Researcher: How does a small helical binder grip a surface crowded with carboxylates, exposed backbone and a few arginines, all of which water already solvates well? That is the problem at this site on an EVE domain-containing protein from Actinomycetes.

The target is: MESYLLVVGDREALGWILTERRTAFPSAGRSEVAALRPGDELFLYTTRGCFKNPTRDRGRIIGIATAAGPVTPLDEPARFGDRTFPVGCRLDLGDVAPFGRGLELAPLVPRLSAFDGAGDAWSIRLRRPLVHLPDADADRIRARLDDVTGPGNLGEYTRWYAASSTR

The starting minibinder, 79 residues long, is: DREALRRRDLRALRRLREVILSLRDVPDVKRKREGYREPIVSLAALNNSSDFTPEDRRRVRRAMRLARRLYREVRRAAQ

Co-folded model of the target and the binder:
């Protein structure tokens, strides 16, 4: 069983993930997406631009999900902005941090072996849907998330999806 | 009855933890290693039970961490 950052750059996509309890990917061809199996751990990472305020926001890990099934084609491809996401899997969601209270990634980067050798360019490694995390990195992140996550916070992240969703 | 549903879910949690611990006794390394996936998927689904208290959910998370730790030990020993 493996651990990954699930990289979410769009607040409408985040709202869909948390409401529909699944994720989607732009392609099945990425090695990490192809390797994803039920039981794998997904740390929900919202990018600095996810909430359309990149000058004030920080990239944050907000919680943990578990892949509940295999990556398969979606009956209807997910669309956010001008991007289409034709494959995905179901998720079982853990609790999330309150909005704005998620674990900042940047201060952790020097302690994470997933970013070894990246220097100041570490954020380039986040330009993919899944970033593999070694066991020690996952342990560090999980321990810190236990202090900030709790029940009742999911709705704080879904307003942009709920506002744009069709009935 | 909500408390009855909660008790049912707590029994499922207890059974899943017992399954996780029993996998230590499985001699086949491939079967043991792969055997941790189903309990983790089931625990993750159980964590979404609407009848659990925050304390119950913490117990679920601890069980999931135990399963991942035991899985890593098997993976490490097989390398």
């Amino acid at each position: 069983m493996e651990s990954y950052l699930l990289v979410v750059g769009d607040r409408e996509a985040l709202g869909w993930i948390l409401t529909e309890r699944r994720t989607a990917f732009p392609s099945a061809g990425r090695s990490e997406v192809a390797a994803l199996r039920p039981g794998d751990e997904l740390f929900l990472y919202t990018t600095r631009g996810c909430f359309k305020n990149p000058t004030r926001d920080r990239g944050r890990i907000i919680g943990i999900a578990t892949a509940a099934g295999p990556v398969t084609p979606l009956d209807e491809p997910a669309r956010f902005g001008d991007r289409t996401f034709p494959v995905g899997c179901r998720l079982d969601l853990g609790d999330v941090a309150p909005f704005g209270r998620g674990l900042e990634l940047a201060p952790l980067v020097p302690r994470l072996s997933a970013f070894d050798g990246a220097g100041d360019a570490w954020s380039i490694r986040l330009r993919r849907p899944l970033v593999h995390l070694p066991d020690a990195d996952a342990d560090r992140i999980r321990a810190r998330l236990d202090d900030v996550t709790g029940p009742g916070n999911l709705g704080e992240y879904t307003r942009w999806y709920a506002a744009s969703s069709t009935r | 009855d909500r408390e009855a549903l909660r008790r049912r879910d707590l029994r499922a949690l207890r059974r899943l933890r017992e399954v996780i611990l029993s996998l230590r006794d499985v001699p086949d390394v491939k079967r043991k290693r792969e055997g941790y996936r189903e309990p983790i998927v089931s625990l993750a689904a159980l964590n979404n039970s609407s009848d659990f208290t925050p304390e119950d959910r913490r117990r679920v998370r601890r069980a999931m961490r135990l399963a991942r730790r035991l899985y890593r030990e098997v993976r490490r020993a097989a390398q």

Modeller: The binder lays its second and third helices across the site. All structures and changes in binding here are computed, with none measured.

Researcher: What is the verdict on changing binder Glu34 to Trp, in the second helix?

Modeller: Unfavourable; predicted binding drops sharply. Glu34 forms a salt bridge with target Arg37, whereas Trp finds no lasting partner. Contacts also shift around target Asp92, so the lost bridge need not be the cause; the bulky ring may simply suit this spot poorly. The starting sequence remains the working design.

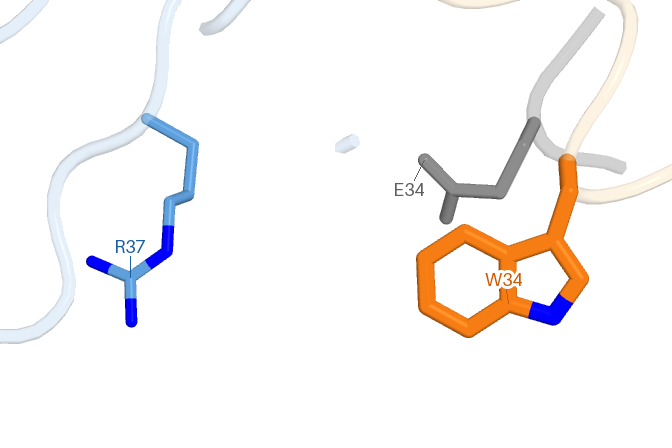
Binder Glu34 to Trp near target Arg37, with the old side chain gray, the new one orange and target residues blue. Throughout, dashed lines are the polar contacts of just the one model drawn; the text goes by what most predictions agree on, which may be fewer bonds.

Researcher: Could Pro54 to Asp, in the binder's third helix, boost binding?

Modeller: No, it is predicted to reduce binding, so Pro54 stays. Neither residue holds a contact with the target. Elsewhere, binder Arg68 loses its salt bridge to target Glu41, while contacts appear at target Thr66 and Asp92. That suggests an indirect effect on how the helix sits.

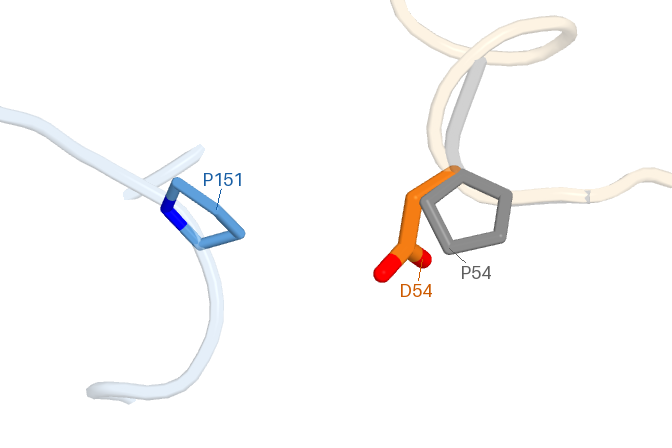
Binder Pro54 to Asp with target Pro151, the old binder overlaid on the new pose.

Researcher: How does the Met64 to Lys variant, in the same helix, compare with the working design?

Modeller: It outperforms it in predicted affinity. Met64 only grazes target Thr66, but Lys hydrogen-bonds to it and forms a salt bridge with target Asp92. An amine on a flexible chain seems a better match for this polar patch than a thioether. Binder Asn47 also engages Asp92, though the bridge from binder Glu34 is lost. Lys64 joins the working design.

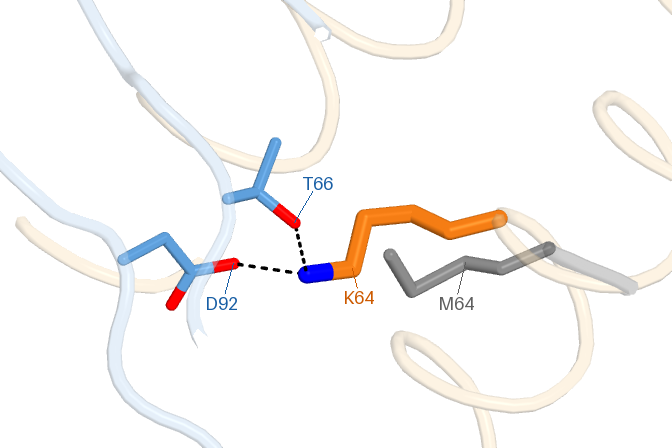
Binder Met64 to Lys beside target Thr66 and Asp92.

Researcher: Is it true that Ile40 to Val, in the binder's second helix, leaves binding unaffected?

Modeller: Yes, predicted binding is essentially unaffected. Both side chains rest against target Met1 and Gly39, so the extra carbon of Ile appears dispensable. The working design keeps Ile40.

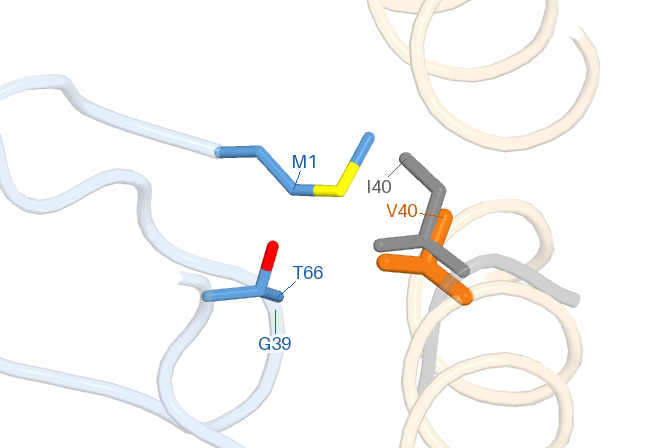
Binder Ile40 to Val with target Met1, Gly39 and Thr66.

Researcher: Is the interaction likely to be reinforced by Arg68 to Asn, in the binder's third helix?

Modeller: No, it is predicted to be undermined. Arg68 lies against target Glu41, pairs with its charge and hydrogen-bonds to the backbone of target Gly39. Asn offers just a hydrogen bond to Glu41. Losing reach and charge probably outweighs any relief from the nearby positive charge of target Arg142, and Arg68 stays.

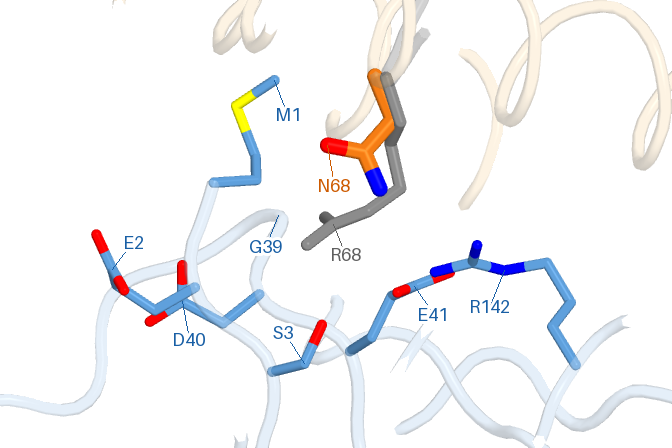
Binder Arg68 to Asn among target residues including Gly39, Glu41 and Arg142.

Researcher: What verdict would you give Pro39 to Val, in the binder's second helix?

Modeller: Favourable; computed binding goes up. Neither residue touches the target steadily, so direct contacts do not explain it. Proline lacks the amide hydrogen that helices use for bonding, and replacing it may let this helix settle better. Elsewhere, binder Arg68 and Arg75 gain contacts with target Met1, and the Glu34 bridge returns. Val39 is carried forward with Lys64.

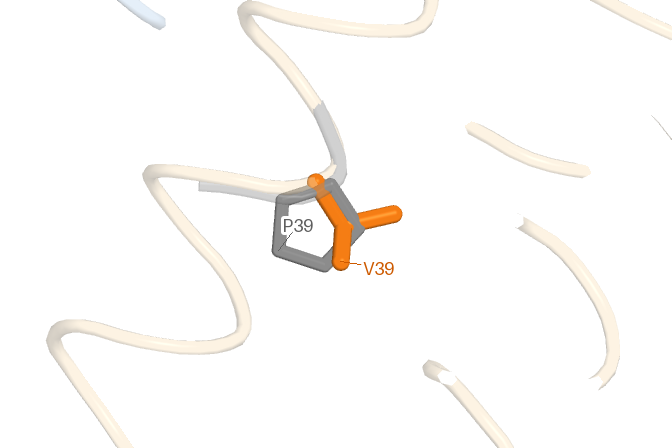
Binder Pro39 to Val, with no target residue near enough to be drawn.

Researcher: Could Arg72 to Glu, in the binder's third helix, strengthen binding?

Modeller: No, it is expected to weaken binding greatly. Arg72 leans on target Asp135 and forms a salt bridge with target Asp139. Glu gives up both and brings a negative charge close to Asp135. Although target Arg142 is nearby, the acids appear to set the preference, and Arg72 is kept.

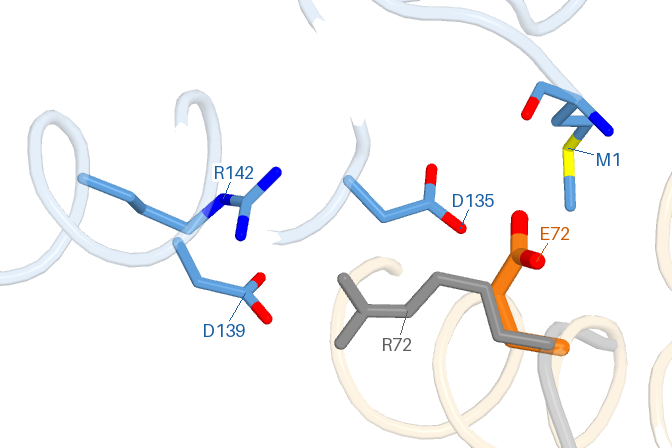
Binder Arg72 to Glu with target Met1, Asp135, Asp139 and Arg142.

Researcher: How does Ala44 to His, in the binder's second helix, compare with the working design?

Modeller: It falls far short in predicted affinity and is set aside. Ala44 fits against target Ala68 and Asp92. With His, the binder cannot be placed reliably, so its contacts are unknown. Plausibly, a ring does not fit where a methyl does.

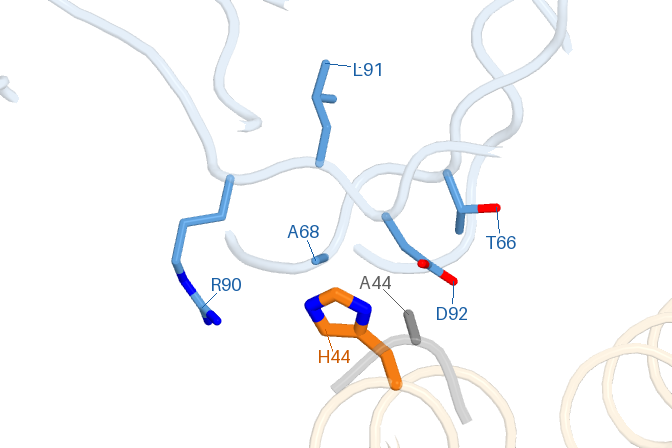
Binder Ala44 to His with target Thr66, Ala68, Arg90, Leu91 and Asp92.

Researcher: Would changing binder Ala44 to Tyr leave binding unaffected?

Modeller: No, modelled binding drops steeply. The close fit of Ala against target Ala68 and Asp92 again gives way to an uncertain arrangement. Two chemically different rings faring alike points to size as the likely problem. Ala44 remains.

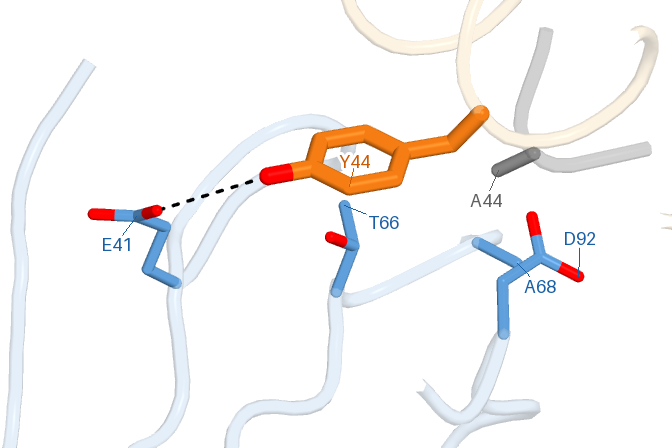
Binder Ala44 to Tyr with target Glu41, Thr66, Ala68 and Asp92.

Researcher: Is binder Glu34 to Thr likely to reinforce the interaction?

Modeller: No, the prediction leaves it about as it is, and Glu34 stays. Thr loses the salt bridge to target Arg37 and makes no steady contact in its place. The bridge therefore seems to contribute little, and the penalty with Trp more likely comes from that side chain itself.

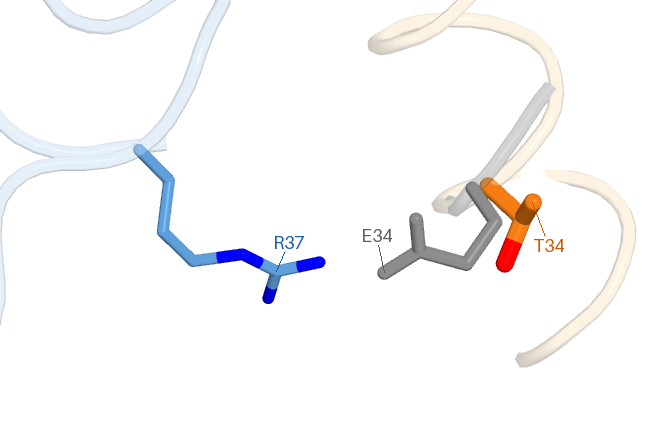
Binder Glu34 to Thr near target Arg37.

Researcher: What is the verdict on Arg37 to Lys, in the binder's own second helix?

Modeller: Strongly unfavourable; predicted binding falls a long way. Binder Arg37 lies against target Met1 and, despite their shared charge, target Arg37. It also hydrogen-bonds to the backbone of target Pro38 and forms a salt bridge with target Asp40. Lys retains only the Met1 contact. Since the charge is unchanged, the reach and multiple donors of the flat guanidinium group probably matter. The Arg is retained.

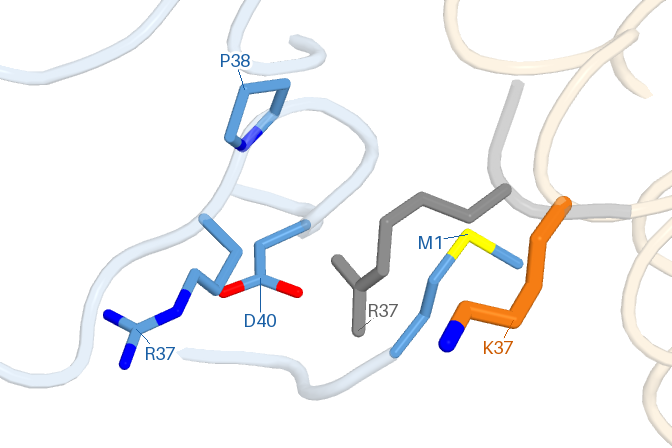
Binder Arg37 to Lys with target Met1, Arg37, Pro38 and Asp40.

Researcher: Could Tyr71 to Ile, in the binder's third helix, raise affinity?

Modeller: No, it lowers the computed affinity, so Tyr71 stays. Both residues touch target Met1, but only Tyr hydrogen-bonds to its backbone, suggesting that a nonpolar contact alone is an incomplete substitute. A salt bridge from binder Arg61 to target Asp95 also disappears, which may contribute.

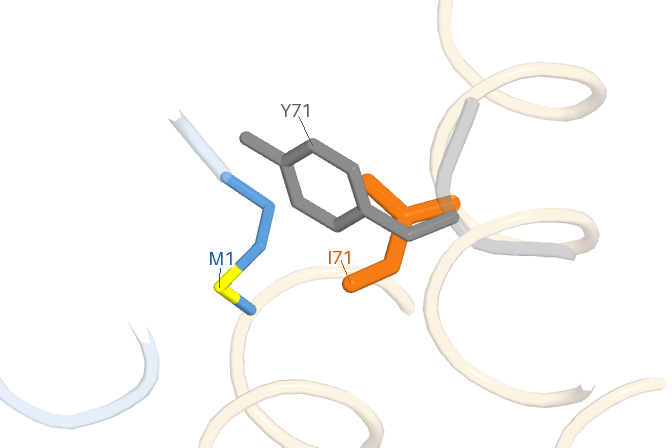
Binder Tyr71 to Ile beside target Met1.

Researcher: How does binder Arg68 to Gln compare with the working design?

Modeller: It falls short in predicted binding and is not kept. Gln hydrogen-bonds to target Thr66 but gives up the contacts Arg makes with target Met1, Gly39 and Glu41. As with Asn, a neutral amide seems unable to replace a group that binds a carboxylate and backbone together.

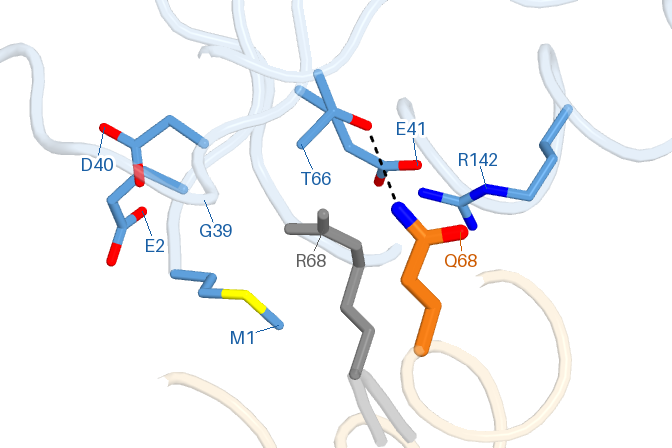
Binder Arg68 to Gln among target residues including Met1, Gly39, Glu41 and Thr66.

Researcher: Is it true that returning binder Lys64 to Met makes no difference to binding?

Modeller: No, predicted binding drops heavily. The hydrogen bond to target Thr66 and the salt bridge to target Asp92 vanish, and Met merely brushes both residues. This supports the value of the amine with Val39 present too, and Lys64 stays.

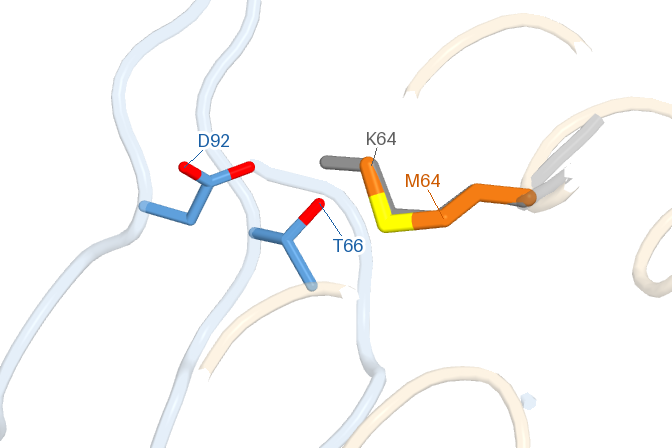
Binder Lys64 to Met beside target Thr66 and Asp92.

Researcher: Is the interaction likely to be reinforced by binder Arg37 to Ile?

Modeller: No, it is predicted to be severely undermined, and the edit is dropped. Like Lys, Ile keeps the contact with target Met1 but loses those with target Arg37, Pro38 and Asp40. Neither charge nor nonpolar bulk alone appears sufficient here.

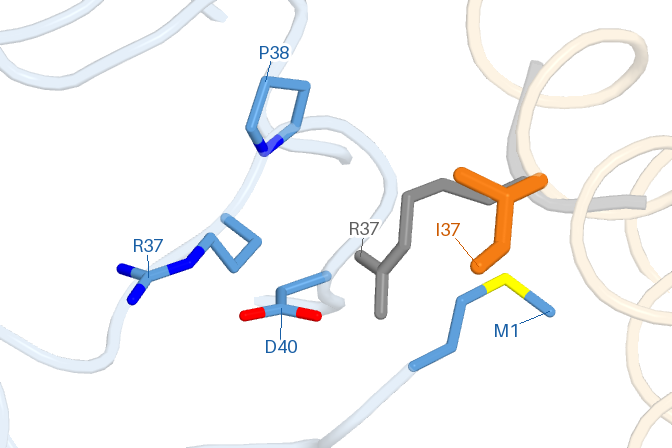
Binder Arg37 to Ile with target Met1, Arg37, Pro38 and Asp40.

Researcher: Which design is best overall?

Modeller: The one carrying Met64 to Lys and Pro39 to Val, which is predicted to bind far better than the start, with a confidently modelled interface.

Its sequence is: DREALRRRDLRALRRLREVILSLRDVPDVKRKREGYREVIVSLAALNNSSDFTPEDRRRVRRAKRLARRLYREVRRAAQ

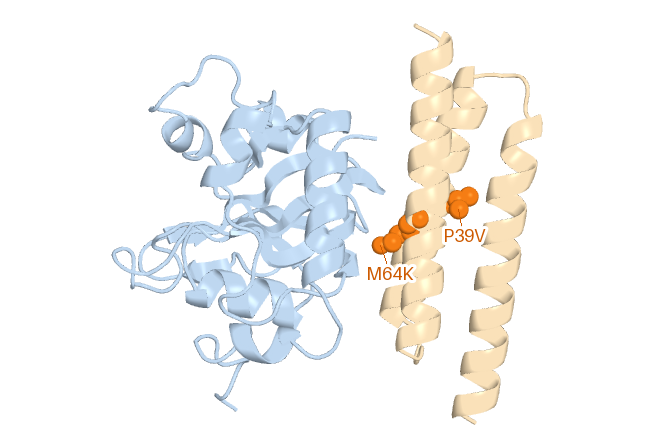
The whole final complex, with the target pale blue, the binder pale orange and the side chains that differ from the start as orange spheres.

Researcher: What does this target want from a binder?

Modeller: The predictions favour long, positive side chains that reach both a carboxylate and a neighbouring polar group. Binder Arg37 links target Asp40 with the Pro38 backbone, binder Lys64 links target Asp92 with Thr66, and binder Arg68 links target Glu41 with the Gly39 backbone. They also favour binder Arg72 facing target Asp135 and Asp139, and binder Tyr71 both touching and hydrogen-bonding to target Met1.

Elsewhere on the binder, they favour a small residue at position 44 and Val over Pro at 39, while tolerating Val at 40 and Thr at 34. They argue against rings at 44, Trp at 34, Asp at 54, Met at 64, Ile at 71 and Glu at 72. They also disfavour shorter stand-ins for the arginines at 37 and 68, even where the charge is preserved, as with Lys at 37.